# Mutating a nanobody against an R3H domain-containing protein

The target sequence comes from an R3H domain-containing protein of *Gongylonema pulchrum*: MHKNAKDRHMLLQLEEHMIKLVKDPERNSQKFPAMSSYNRMLVHRVAAFFGLDHNVDQNGTAVVVNKTSHTRLFWTCL

The starting binder is a nanobody of 120 residues: QVQLQESGGGLVQPGGSLRLSCTASESISSMILIGWYRQISGKERELVARIRILSGTLDYSDSVKGRFTITRDNTKNTVYLQMNSLKRGDTAVYYCNALLVRSNRVYDIWGQGTQVTVSS

The target site is mostly helical, mixing nonpolar residues (L11, L12, I19, V22, V46, F49, F50) with charged ones (R8, E15, E16, K23). Loops contribute K3, G51, L52, K67 and T68. Numbering is sequential along each chain and follows no antibody scheme.

All structures and binding outcomes here are computed predictions, not experimental measurements. Each trial mutates the binder's complementarity-determining regions (CDRs) and is compared with the baseline, the best design so far.

## Trial 1: L54→E and V106→I

With L54→E in CDR2 and V106→I in CDR3, the nanobody is predicted to bind more weakly. One mutation adds a negative charge and the other enlarges a branched side chain. Neither the starting design nor the variant has a reliable pose, so contacts cannot explain the loss.

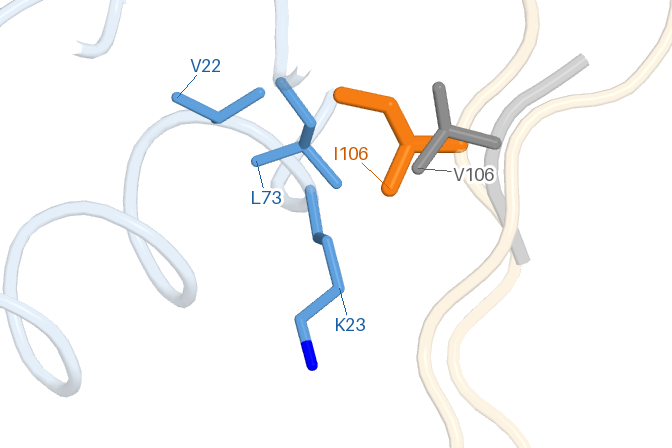
V106→I near target V22, K23 and L73, with the old binder laid onto the new pose (old side chain gray, new orange, target blue). Only one of the repeated predictions is pictured each time, with dashes for its possible hydrogen bonds; some don't hold up in repeat predictions, and the text doesn't count them.

## Trial 2: R52→K and L54→P

The CDR2 mutations R52→K and L54→P also weaken predicted binding. Lysine preserves the positive charge, while proline restricts the backbone. The binder's placement remains too uncertain to suggest a cause.

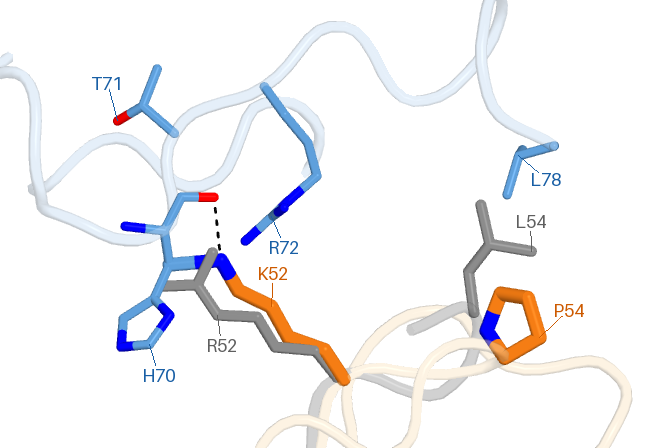
R52→K and L54→P near target H70, T71, R72 and L78, with the old binder overlaid on the new pose.

## Trial 3: I32→P and N104→V

A variant carrying I32→P in CDR1 and N104→V in CDR3 is predicted to bind more weakly. It gains a rigid residue and loses an amide, but again has no dependable contacts to interpret. The starting design remains the baseline.

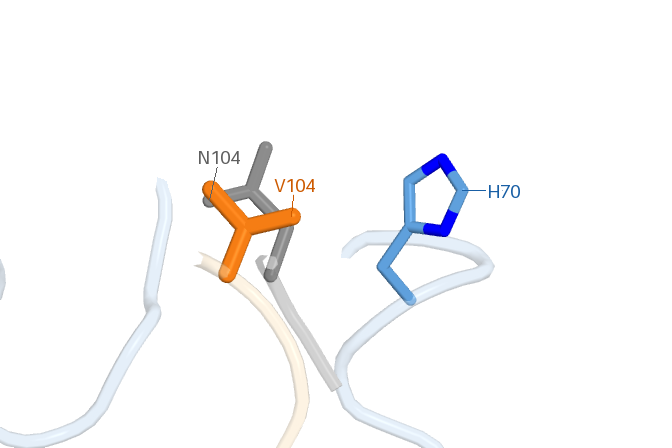
N104→V beside target H70.

## Trial 4: N104→Q and V106→L

After N104→Q and V106→L in CDR3, the nanobody is predicted to bind far more tightly, and it becomes the baseline. A credible pose appears for the first time. Binder Q104 hydrogen-bonds to the backbone of target G51 and T68 and to the T68 side chain, while resting against target L52, K67 and T68. Binder L106 lies against target I19, V22 and K23.

Each side chain grows by one carbon, which plausibly brings the amide to the loop and the hydrocarbon to the helix. Their individual contributions cannot be separated.

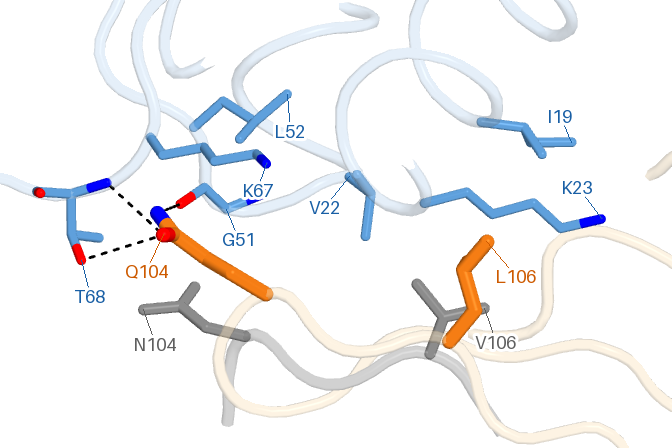
N104→Q and V106→L among target I19, V22, K23, G51 and T68, with the old binder overlaid on the new pose.

## Trial 5: L54→Y and S55→Q

Combining L54→Y and S55→Q in CDR2 makes predicted binding far weaker. In the baseline, binder L54 meets target F49, and binder S55 sits against target L11 and L12. The variant has no reliable pose, perhaps because the larger side chains crowd this surface.

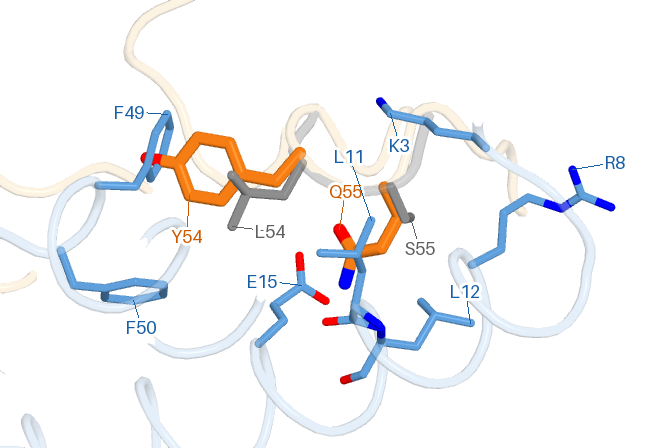
L54→Y and S55→Q overlaid on the baseline pose, near target L11, L12, F49 and F50.

## Trial 6: S29→D and L33→K

With S29→D and L33→K in CDR1, the design is predicted to bind more tightly, and both mutations join the baseline. Position 29 only grazes target F49 before and after. Binder L33 brushes target E15, whereas K33 brushes both E15 and I19. Elsewhere, binder R52 gains a salt bridge to target E16. A positive charge near these glutamates may help, although neither mutation is tested alone.

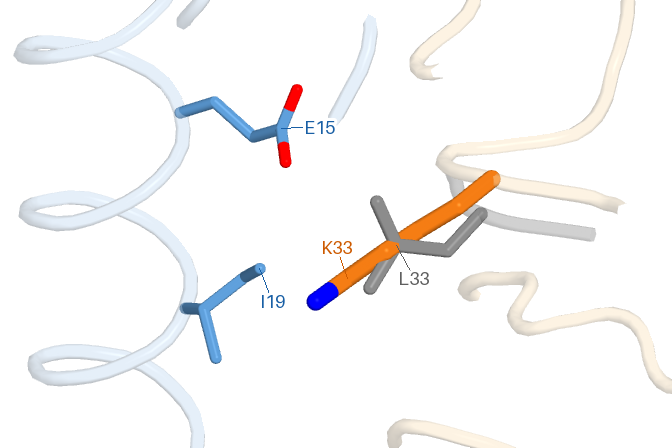
L33→K beside target E15 and I19.

## Trial 7: L54→S and Q104→Y

The variant with L54→S in CDR2 and Q104→Y in CDR3 is predicted to bind far more weakly. Baseline L54 contacts target V46 and F49, and its backbone hydrogen-bonds to target K3. Serine offers much less nonpolar surface, and tyrosine cannot mimic the amide that binder Q104 presents to target G51 and T68. Either change could explain why the pose becomes uncertain.

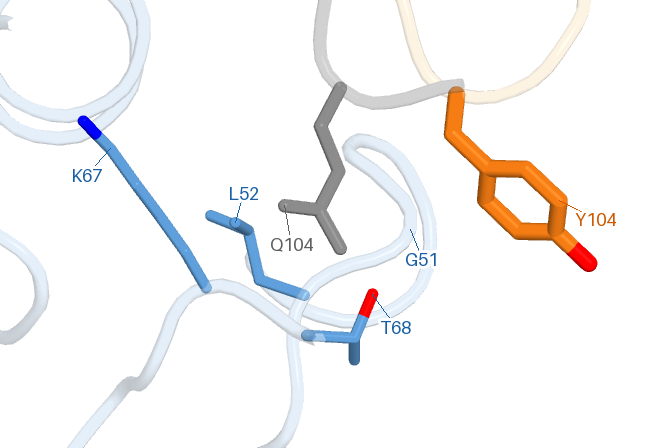
Q104→Y overlaid on the baseline pose, near target G51, L52, K67 and T68.

## Trial 8: R52→W and L99→P

R52→W in CDR2 and L99→P in CDR3 sharply weaken predicted binding, leaving no trustworthy pose. Baseline R52 leans on target L12 and forms salt bridges with target E15 and E16, which tryptophan cannot make. Binder L99 only skims target I19, but proline there could distort CDR3.

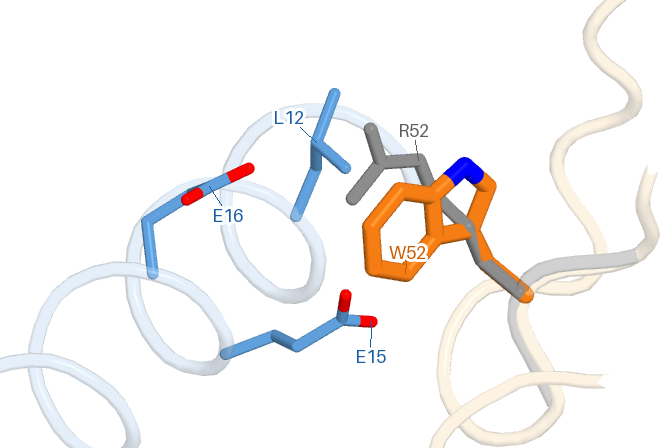
R52→W overlaid on the baseline pose, near target L12, E15 and E16.

## Trial 9: D29→Y and L54→W

Given D29→Y in CDR1 and L54→W in CDR2, the nanobody is predicted to bind far more weakly. Both original residues lie by target F49, with L54 making the firmer contact. Aromatic rings might seem good partners for phenylalanine, yet the variant cannot be placed reliably, possibly because they are too bulky.

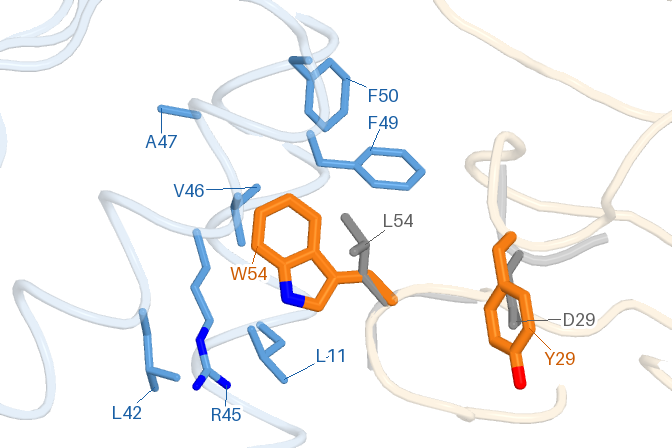
D29→Y and L54→W overlaid on the baseline pose, near target V46, F49 and F50.

## Trial 10: S30→M and K33→R

S30→M and K33→R in CDR1 leave predicted binding essentially unchanged, and neither is kept. Position 30 still just reaches target F49. Arginine retains the positive charge and adds target E16 to its light contacts with E15 and I19, while binder T57 settles against target L12. Extra contacts need not improve a design.

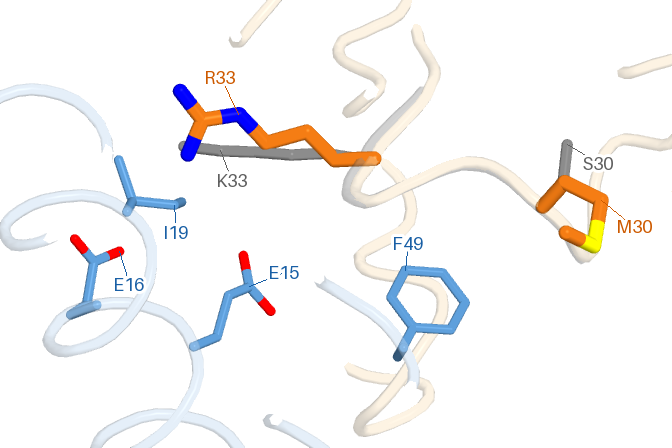
S30→M and K33→R near target E15, E16, I19 and F49.

## Trial 11: M31→P and V101→W

With M31→P in CDR1 and V101→W in CDR3, the design is predicted to bind much more weakly and loses its defined pose. Baseline M31 grazes target F49, and binder V101 rests on target F50. Tryptophan may overfill that contact, or proline may reshape CDR1.

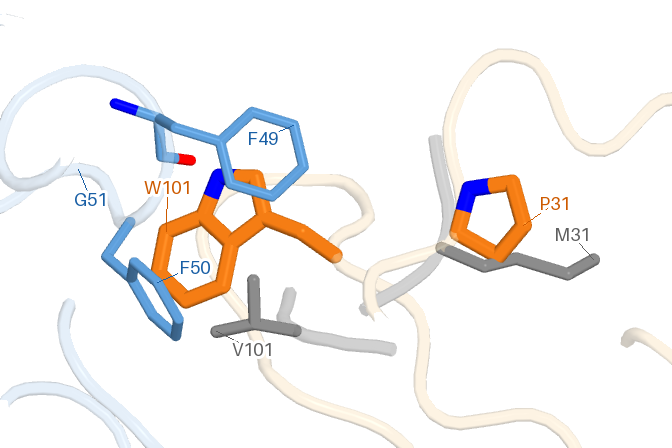
M31→P and V101→W near target F49, F50 and G51.

## Trial 12: V101→A and R105→K

The CDR3 pair V101→A and R105→K gives weaker predicted binding. Position 101 still meets target F50, position 105 still brushes target V22, and binder I32 gains contact with target F49. These contacts do not explain the loss, though alanine presumably covers less of F50 than valine does.

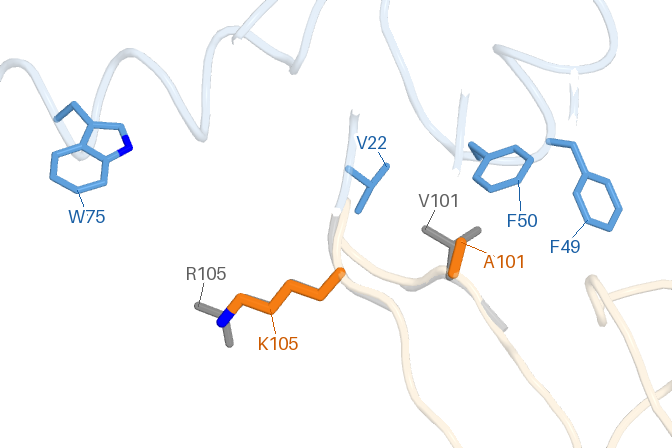
V101→A and R105→K near target V22, F49, F50 and W75.

## Trial 13: I32→L and S55→T

Carrying I32→L in CDR1 and S55→T in CDR2, the nanobody is predicted to bind far more weakly. Position 32 keeps target F50 but exchanges E15 for F49, and position 55 adds target R8 to L11 and L12. Binder L54 also gains target E15, and binder V101 gains target F49. So large a loss is not evident from the contacts; the altered branching may fit poorly.

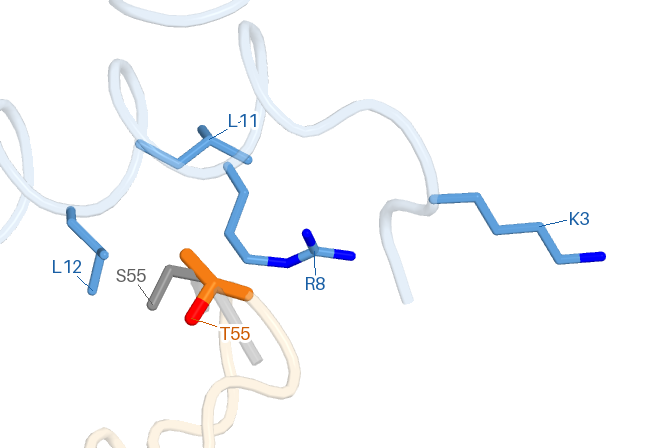
S55→T near target K3, R8, L11 and L12.

## Trial 14: K33→D and S55→A

K33→D in CDR1 and S55→A in CDR2 weaken predicted binding, and the pose shifts. Position 33 loses its light contacts with target E15 and I19, consistent with repulsion between acidic side chains. Position 55, now lacking a hydroxyl, keeps target L12 but loses L11. The baseline is still the design from trial 6.

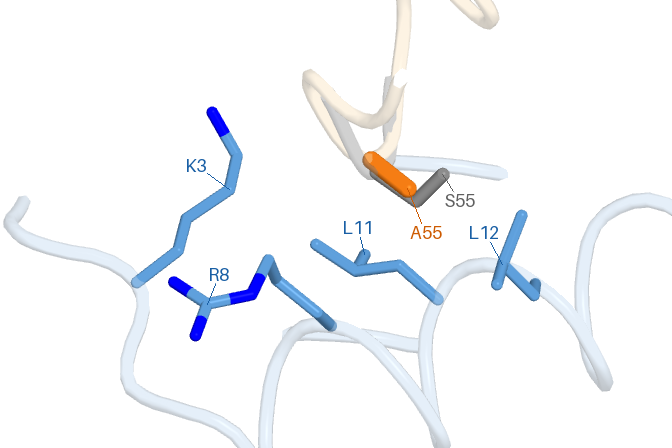
S55→A near target K3, R8, L11 and L12.

## Trial 15: Q104→T and L106→N

A variant with Q104→T and L106→N in CDR3 is predicted to bind far more weakly and has no dependable pose. Threonine is probably too short to reproduce the hydrogen bonds to target G51 and T68. Asparagine puts a polar group where leucine covers target I19, V22 and K23.

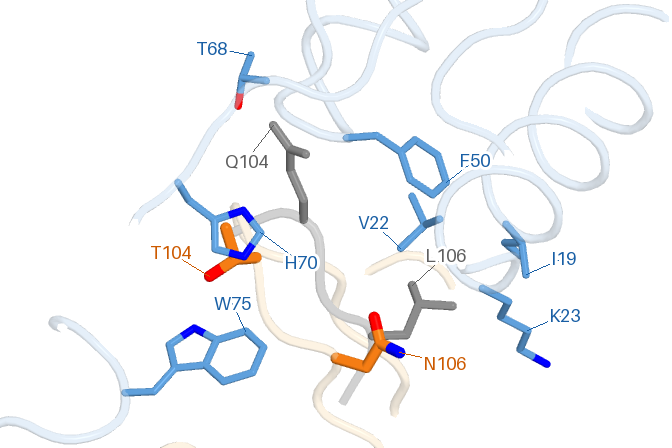
Q104→T and L106→N overlaid on the baseline pose, near target I19, V22, K23 and T68.

## Trial 16: I53→T and S103→R

With I53→T in CDR2 and S103→R in CDR3, the nanobody is predicted to bind more tightly, and both mutations are kept. Neither position contacts the target consistently, before or after. An indirect effect on loop shape or overall charge is possible, but the contacts offer no explanation.

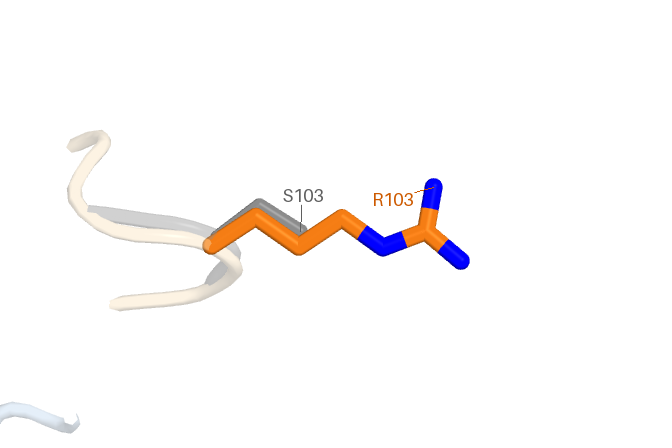
S103→R, with no target residue close enough to be drawn.

## The resulting design

The best design overall is that of trial 16: QVQLQESGGGLVQPGGSLRLSCTASESIDSMIKIGWYRQISGKERELVARIRTLSGTLDYSDSVKGRFTITRDNTKNTVYLQMNSLKRGDTAVYYCNALLVRRQRLYDIWGQGTQVTVSS

It carries S29→D, L33→K, I53→T, S103→R, N104→Q and V106→L. It is predicted to bind far more tightly than the starting nanobody, with moderate confidence in the modelled interface.

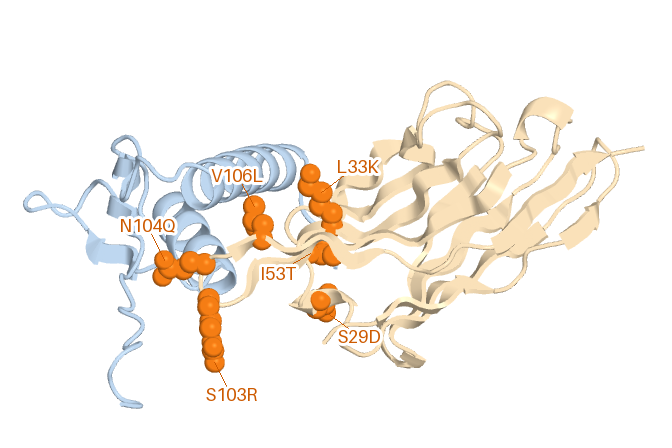
The final complex, with the target pale blue, the binder pale orange and side chains that differ from the start as orange spheres.

## What this target wants from a binder

In CDR3, the predictions favor glutamine at 104, hydrogen-bonding to target G51 and T68, together with leucine at 106 against target V22 and K23. They also favor medium-sized aliphatic residues on the target's phenylalanines: binder I32 and V101 on F50, and binder L54 on F49. Binder R52 supplies a salt bridge to target E15 and lies against target L12, while the small binder S55 fits beside target R8, L11 and L12. Either lysine or arginine appears suitable at binder position 33.

The predictions argue against aromatic residues at binder positions 52, 54, 101 and 104, larger residues at 55, an acid at 33, and shorter polar residues at 104 and 106. Every variant with a new proline also fares worse. Because all mutations come in pairs, these preferences for single positions remain inferences.